# Side-chain changes in a nanobody against a PTS EIIB domain

The nanobody covered a mostly helical surface of its target, a PTS EIIB type-2 domain-containing protein from Gammaproteobacteria. Hydrophobic side chains lay there beside lysines, a loop methionine and acidic residues.

Target sequence: MMKGLIVCRTGMGSSLMLKIKAQKIIDKHGWDIELEHDVLSGLATWQGIDFVLTMRDLTDEIEAAGFKAIGITDLMNSEEMETALISVIQGN

Starting nanobody sequence: QVQLQESGGGLVQAGGSLRLSCVASGRIDDDWDHVWFRQAPGKERKFVAAIIDGRLFYAESVKGRFTISRDNAKNTVHLQMNSLKPEDTAVYYCHSDRDGSTDSYWGKGTQVTVSS

A model of the two together, with the target as the first chain:
Amino acid sequence: MMKGLIVCRTGMGSSLMLKIKAQKIIDKHGWDIELEHDVLSGLATWQGIDFVLTMRDLTDEIEAAGFKAIGITDLMNSEEMETALISVIQGN
Amino acid sequence: QVQLQESGGGLVQAGGSLRLSCVASGRIDDDWDHVWFRQAPGKERKFVAAIIDGRLFYAESVKGRFTISRDNAKNTVHLQMNSLKPEDTAVYYCHSDRDGSTDSYWGKGTQVTVSS
Repeated sequence: MMKGLIVCRTGMGSSLMLKIKAQKIIDKHGWDIELEHDVLSGLATWQGIDFVLTMRDLTDEIEAAGFKAIGITDLMNSEEMETALISVIQGN
Repeated sequence: QVQLQESGGGLVQAGGSLRLSCVASGRIDDDWDHVWFRQAPGKERKFVAAIIDGRLFYAESVKGRFTISRDNAKNTVHLQMNSLKPEDTAVYYCHSDRDGSTDSYWGKGTQVTVSS
């Protein structure tokens, strides 16, 4: 069981919506991934997170906070999100 | 290839209503997801409302005031905005993508301005 966190800079609705879209991909593949969502200001409260899926412009900040970050350029692009999740499953 | 065009924006007094439309140039059906976003000047683009797998989702700030809907016969997604507030002032964008596809499309935006 991997635990992932979806992070947007602000807007809990945005991160929830993206979690829902990511969950569709996870369900399609039958992967053993549990997802949560938050905004960047809430990041430091999380424990036991295996990866953070986020916009590429946030990855340096998230890594500086001690989390593994996977950055994408367009969170609304399902192919890019699927590729990111595949890389998590395969190499991480 | 689909093109999306928003309309229905404008200037309205606080407490008023507007109905936004997003018309698709190609076929959209029940397996498409639709999202409205808005962007106020100097702010990040933020989620407003969505239809995902036929389910409706709303940002907390608009819940109870805004309604998203789809008219498949007209290839149109609507956002009914009631009880408008000055903080709803933004450019509103529609986005649509098809489940199981790499297709992702944005509209050009429509301005909504709510005066106090």

Numbering runs sequentially along each chain and follows no antibody scheme. All structures and effects were obtained by computation, and none by experiment.

In the starting model, the binder's Asp33, Asp53, Asp97 and Asp99 formed salt bridges with target Lys21, Lys24 or both. Binder Phe37, Phe47, Ile52, Phe57 and His95 between them covered target Gly13, Met17, Ile20 and Met76. Each mutant was built from and compared with the reference, the best design up to that point. CDR1, CDR2 and CDR3 are the nanobody's binding loops.

## 1. Ile52Leu and Asp97Glu

The Ile52Leu/Asp97Glu mutant underperformed the reference in predicted binding. Ile52 in CDR2 had rested against target Ile20, Lys21 and Lys24, while Asp97 in CDR3 paired with Lys21. Both changes preserved chemical character but altered shape or reach. The mutant could not be placed reliably on the target, so its contacts were unknown.

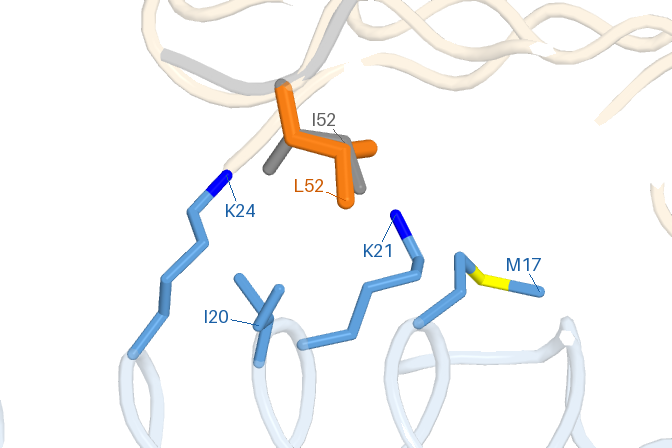
Ile52Leu overlaid on the reference pose, with the old side chain gray, the new one orange, and target Met17, Ile20, Lys21 and Lys24 blue. In every panel, a dashed line is a polar contact in that particular model; some don't hold up in repeat predictions, and the text doesn't count them.

## 2. Ile52Gln and Asp53Gln

With Ile52Gln and Asp53Gln, predicted affinity fell relative to the reference. These CDR2 changes made a hydrophobic contact residue polar and removed a charge that had paired with target Lys24. Either might have mattered, but no dependable binding geometry emerged.

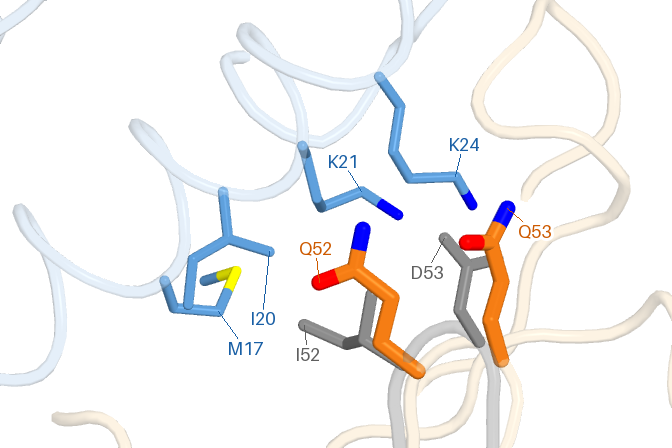
Ile52Gln and Asp53Gln overlaid on the reference pose, beside target Met17, Ile20, Lys21 and Lys24.

## 3. Asp33Glu and Ile52Leu

Next came Asp33Glu with Ile52Leu. Relative to the reference, computed affinity was lowered. Asp33 in CDR1 had bridged to target Lys21 and Lys24, and glutamate carries that charge one carbon farther out. The mutant's placement was uncertain, and because Leu52 again came with another change, neither could be blamed alone.

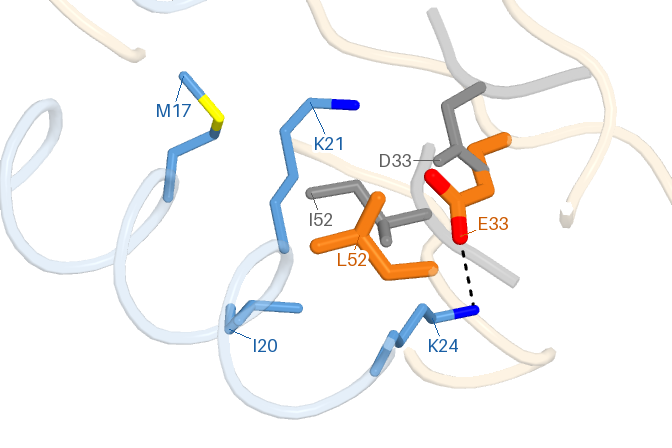
Asp33Glu and Ile52Leu with target Met17, Ile20, Lys21 and Lys24.

## 4. Asp97Phe and Ser101Arg

For Asp97Phe with Ser101Arg, expected affinity was lower than the reference's. In CDR3, phenylalanine removed the charge facing target Lys21, and a long cation replaced a serine that had only grazed target Ser78. A more positive loop may suit the lysines poorly, though there was no trustworthy model to check.

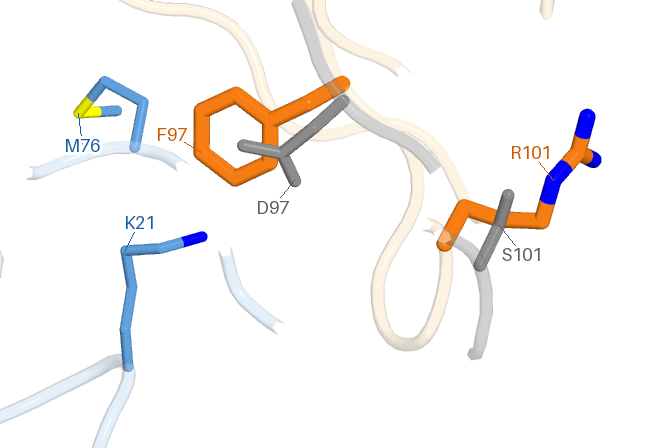
Asp97Phe and Ser101Arg with target Lys21 and Met76.

## 5. His95Tyr

The predicted effect of His95Tyr, judged against the reference, was a reduction in binding. His95, at the base of CDR3, had lain against target Met76. The larger tyrosine ring may not have fitted there, although its position could not be established.

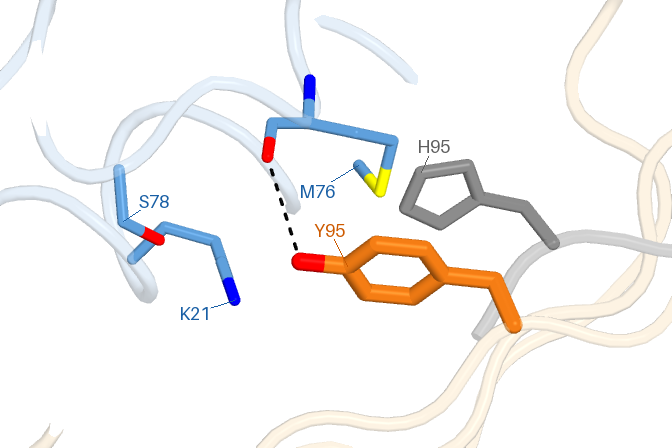
His95Tyr with target Lys21, Met76 and Ser78.

## 6. Asp97Trp and Thr102Arg

The Asp97Trp/Thr102Arg mutant was modelled as a weaker binder than the reference. Thr102 in CDR3 had touched target Glu79, a plausible partner for arginine, but tryptophan could not keep the salt bridge to target Lys21. That loss may have dominated, though the complex was too uncertain to tell.

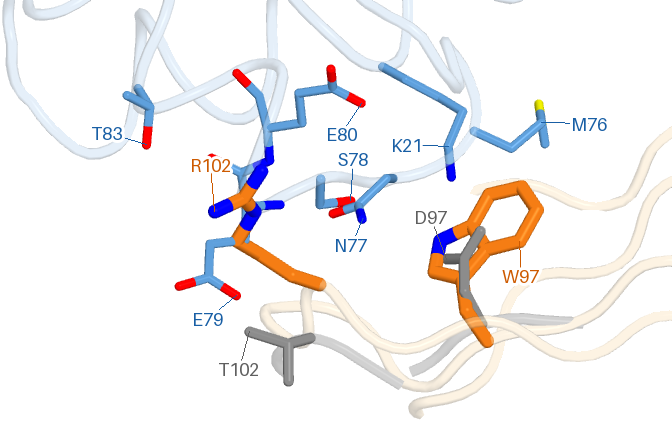
Asp97Trp and Thr102Arg overlaid on the reference pose, near target Lys21, Met76, Ser78 and Glu79.

## 7. His95Arg and Asp97Glu

In computed binding, His95Arg with Asp97Glu underperformed the reference. A flexible, charged chain replaced the ring beside the nonpolar target Met76, and the acid facing target Lys21 grew longer. The arginine seemed the poorer chemical match, but no reliable arrangement was found. The starting design remained the reference.

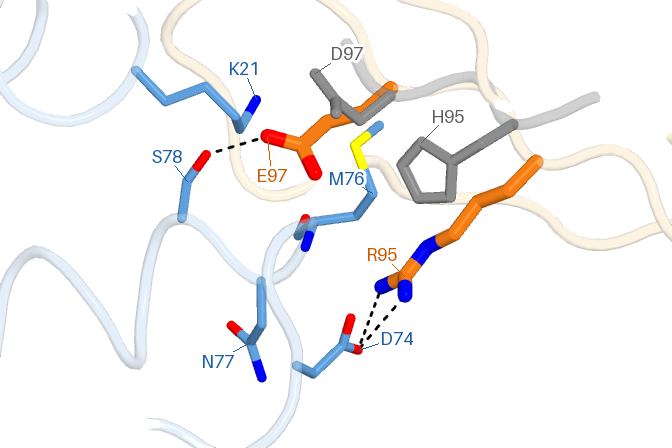
His95Arg and Asp97Glu with target Lys21, Asp74, Met76 and Ser78.

## 8. Phe57Val and Thr102Tyr

With Phe57Val and Thr102Tyr, predicted affinity rose far above that of the reference. In CDR2, Phe57 had leaned on target Ile20, whereas the smaller valine settled against Gly13 and Leu16. Tyr102 kept threonine's contact with target Glu79 and also reached Glu82, packing against it and forming a hydrogen bond.

Elsewhere, binder Val35, Arg55 and Asp99 gained packing against target Met17, Ile20 and Lys24, respectively. Binder Phe37 left Met17, and Asp53 lost its salt bridge to Lys24. This suggested that the nanobody had shifted into a better fit, though neither change could take sole credit. Both were carried forward in the new reference.

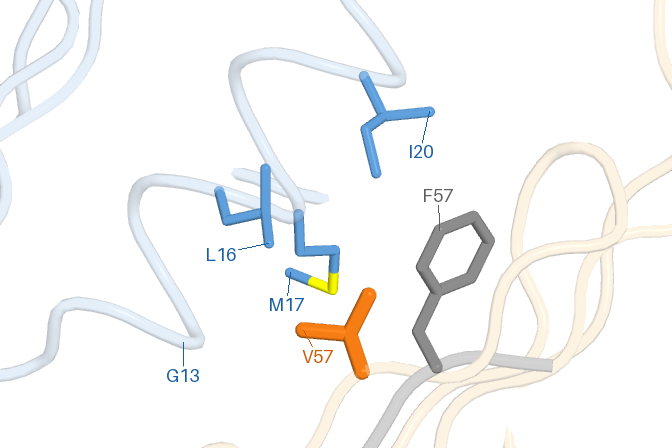
Phe57Val with target Gly13, Leu16, Met17 and Ile20.

## 9. Ile52Ser and Val57Ile

The next mutant combined Ile52Ser and Val57Ile. Its modelled affinity was greatly lowered relative to the reference. Serine offered little to replace isoleucine's packing against target Met17, Ile20 and Lys21, and the extra carbon at binder position 57 may have crowded target Gly13 and Leu16. Without a credible bound structure, both explanations stayed tentative.

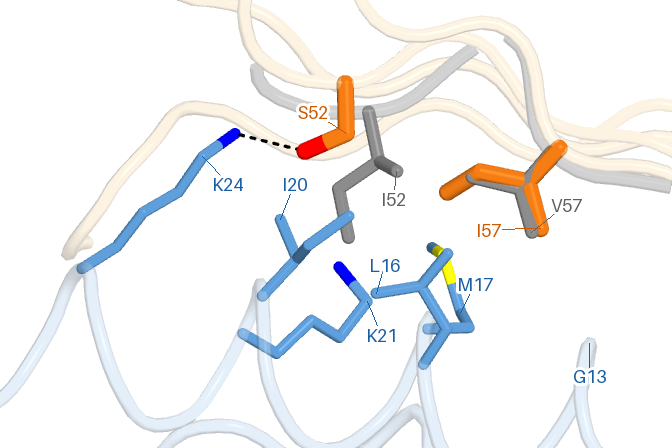
Ile52Ser and Val57Ile with target Gly13, Leu16, Met17, Ile20 and Lys21.

## 10. Arg55Gly and Asp97Ser

For Arg55Gly with Asp97Ser, predicted affinity was much lower than the reference's. Glycine removed the CDR2 side chain that had lain on target Ile20, and serine removed the charge paired with target Lys21. Giving up both was probably costly, but the mutant's own contacts could not be determined.

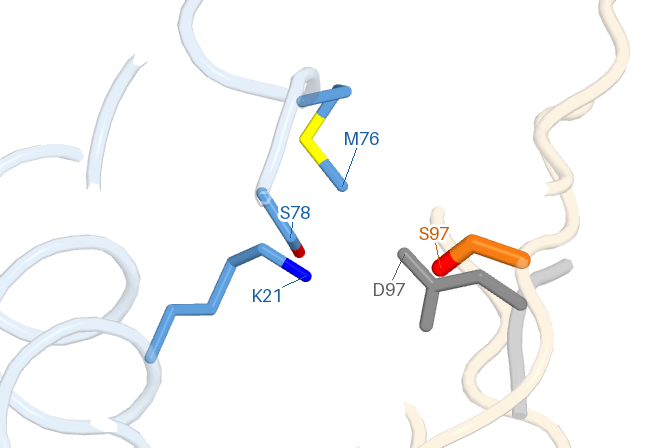
Asp97Ser with target Lys21, Met76 and Ser78.

## 11. Ser104Tyr

Judged against the reference, the computed effect of Ser104Tyr was reduced binding. This CDR3 serine had only brushed target Met76, and tyrosine made similarly glancing contact with Asp74 and Met76. The added bulk brought no firm packing, but the contacts did not explain the decline.

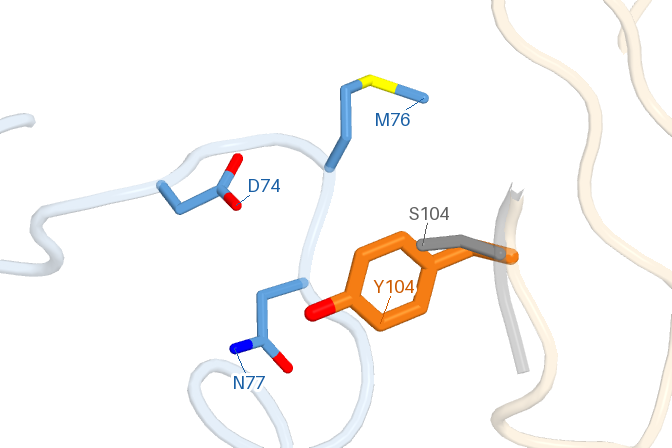
Ser104Tyr with target Asp74, Met76 and Asn77.

## 12. Asp33Glu and Val57Pro

The Asp33Glu/Val57Pro mutant was predicted to be a far weaker binder than the reference. Asp33 had been paired with target Lys24, and Val57 had sat against target Gly13 and Leu16. Proline restricts the backbone and may have distorted CDR2, while the longer acid may have fitted less well. No convincing placement was obtained.

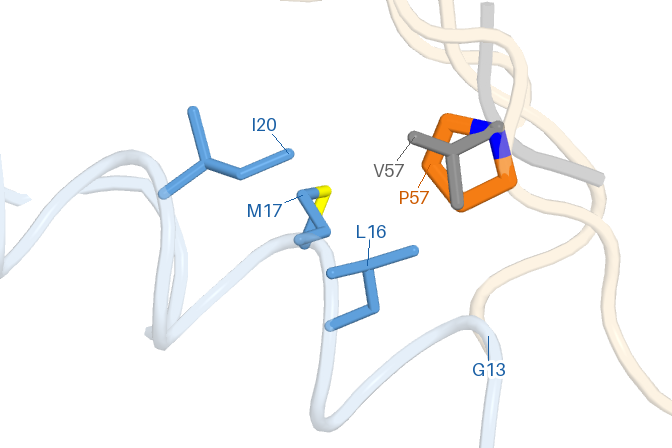
Val57Pro with target Gly13, Leu16, Met17 and Ile20.

## 13. Ile52Val

The Ile52Val mutant outperformed the reference in predicted binding. Valine touched the same target residues as isoleucine, namely Met17, Ile20 and Lys21, so contacts alone did not explain the gain. It keeps isoleucine's branch near the backbone with one carbon fewer, which perhaps eased the fit against the helix. This mutant became the reference.

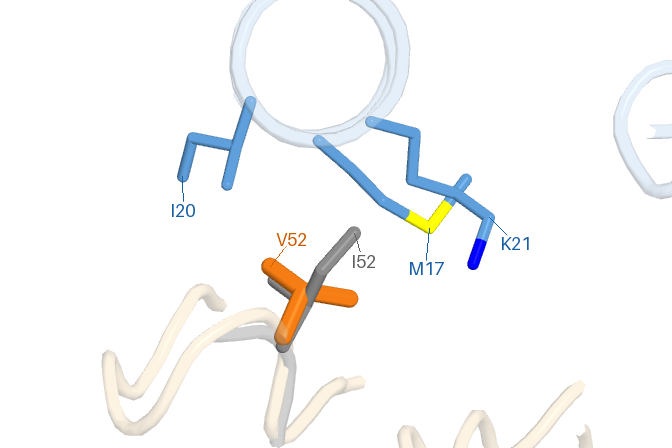
Ile52Val with target Met17, Ile20 and Lys21.

## 14. Asp97Glu and Asp99Trp

With Asp97Glu and Asp99Trp, computed affinity rose relative to the reference. Glu97 kept the salt bridge to target Lys21 and added a hydrogen bond to Ser78. Also in CDR3, Trp99 gave up aspartate's salt bridge to target Lys24 but spread across Lys24, Ile25 and Lys28. Binder Ala50 lost contact with target Met17.

Lysine has a long hydrocarbon stem beneath its charge, which may explain why a broad aromatic ring was accommodated. The changes were not tested singly, and Glu97 had earlier appeared in losing pairs, so their shares were unclear. Both entered the reference.

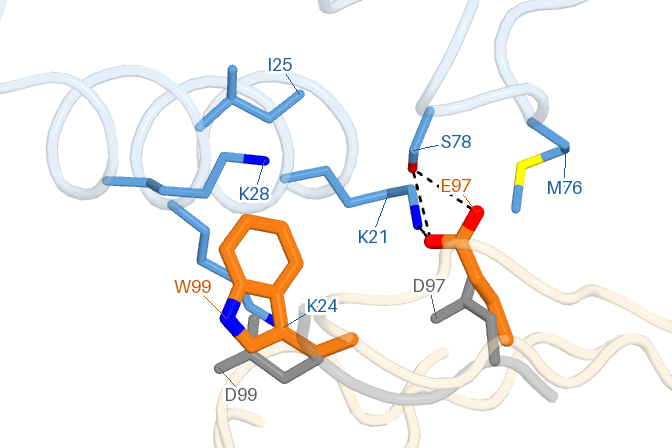
Asp97Glu and Asp99Trp with target Lys21, Lys24, Ile25, Lys28 and Ser78.

## 15. Gly100Asp and Ser101Thr

Gly100Asp was then combined with Ser101Thr. Expected affinity was neither clearly raised nor lowered relative to the reference. Neither CDR3 position engaged the target consistently before or after, which probably explained the tolerance, although binder Trp99 slipped off target Ile25. The changes were not kept.

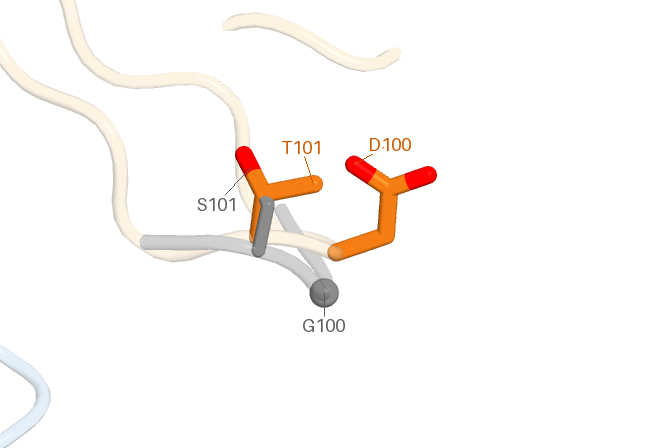
Gly100Asp and Ser101Thr, with no target residue near enough to draw.

## 16. Asp53Lys

For Asp53Lys, predicted affinity was far lower than the reference's. Aspartate had rested on target Lys24, and lysine retained that contact, reached Ile20 and formed a salt bridge with target Asp27. However, binder Tyr102 lost its hydrogen bond to target Glu82. That loss, or repulsion near Lys24, may have outweighed the new interactions.

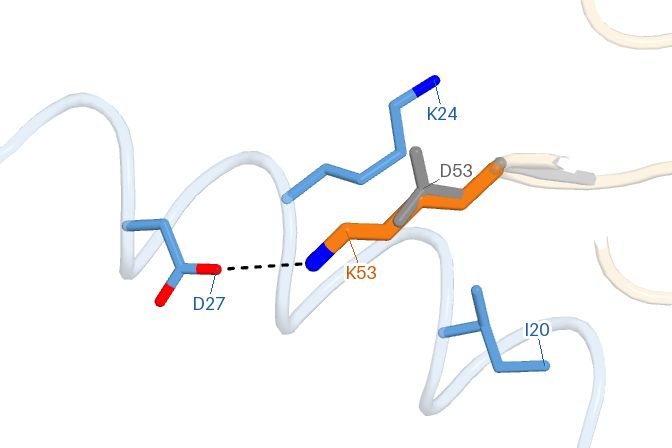
Asp53Lys with target Ile20, Lys24 and Asp27.

## 17. Val52Ile and Trp99Asp

The modelled effect of Val52Ile with Trp99Asp was a reduction in binding against the reference. Both restored starting residues. Ile52 touched target Ile20 and Lys21, where valine had touched Met17 and Ile20. Asp99 recovered the salt bridge to target Lys24 but surrendered the packing across Lys24, Ile25 and Lys28. The result was consistent with the earlier preference for Val52 and did not isolate tryptophan's contribution.

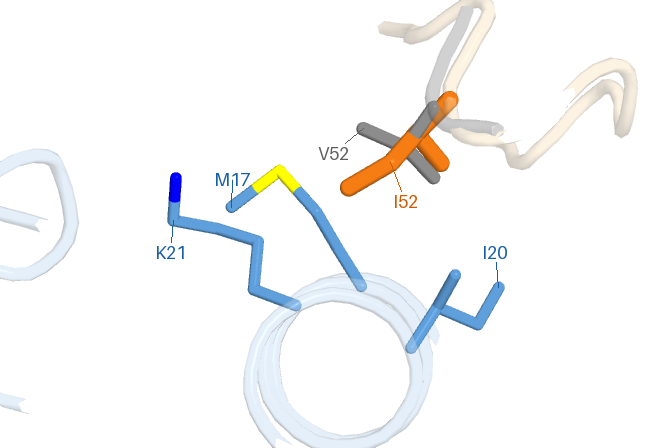
Val52Ile with target Met17, Ile20 and Lys21.

## The resulting design and what the target favors

Mutant 14 was the best overall, carrying Ile52Val, Phe57Val, Asp97Glu, Asp99Trp and Thr102Tyr. It was predicted to bind far better than the starting design, with moderate confidence in the modelled interface.

Final sequence: QVQLQESGGGLVQAGGSLRLSCVASGRIDDDWDHVWFRQAPGKERKFVAAIVDGRLVYAESVKGRFTISRDNAKNTVHLQMNSLKPEDTAVYYCHSERWGSYDSYWGKGTQVTVSS

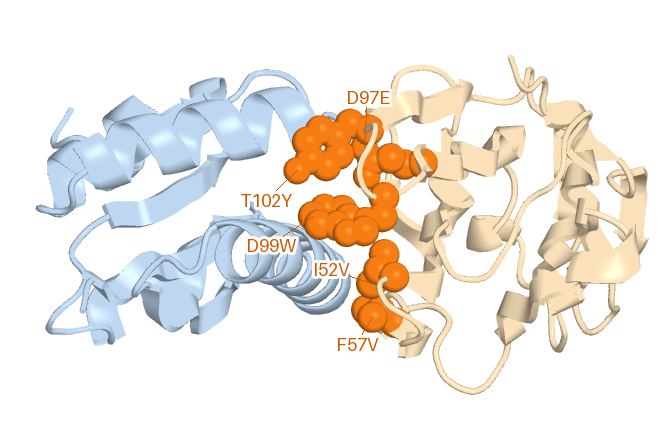
The final complex, with the target pale blue, the binder pale orange and the side chains that differ from the start as orange spheres.

The predictions favored compact, branched hydrophobic residues in CDR2: Val52 against target Met17 and Ile20, and Val57 against Gly13 and Leu16. In CDR3 they favored large aromatics, with Trp99 across target Lys24, Ile25 and Lys28, and Tyr102 hydrogen-bonded to Glu82. Acids at binder positions 33 and 97 paired with target Lys24 and Lys21, respectively. Only the benefit of Val52 was shown in isolation.

The favored design also kept binder Val35, Phe37, His95 and Trp106 around target Met76, binder Phe47 over target Gly13, Ser14 and Met17, and binder Arg55 on target Ile20.

As single changes, the predictions disfavored lysine at binder position 53 and tyrosine at 95 or 104. Less directly, paired changes argued against leucine or polar residues at 52, isoleucine or proline at 57, glutamate at 33, glycine at 55, arginine at 95 and loss of the acid at 97. Overall, they favored closely fitting nonpolar surface supported by a few well-placed acids, and an added salt bridge was no guarantee of a gain.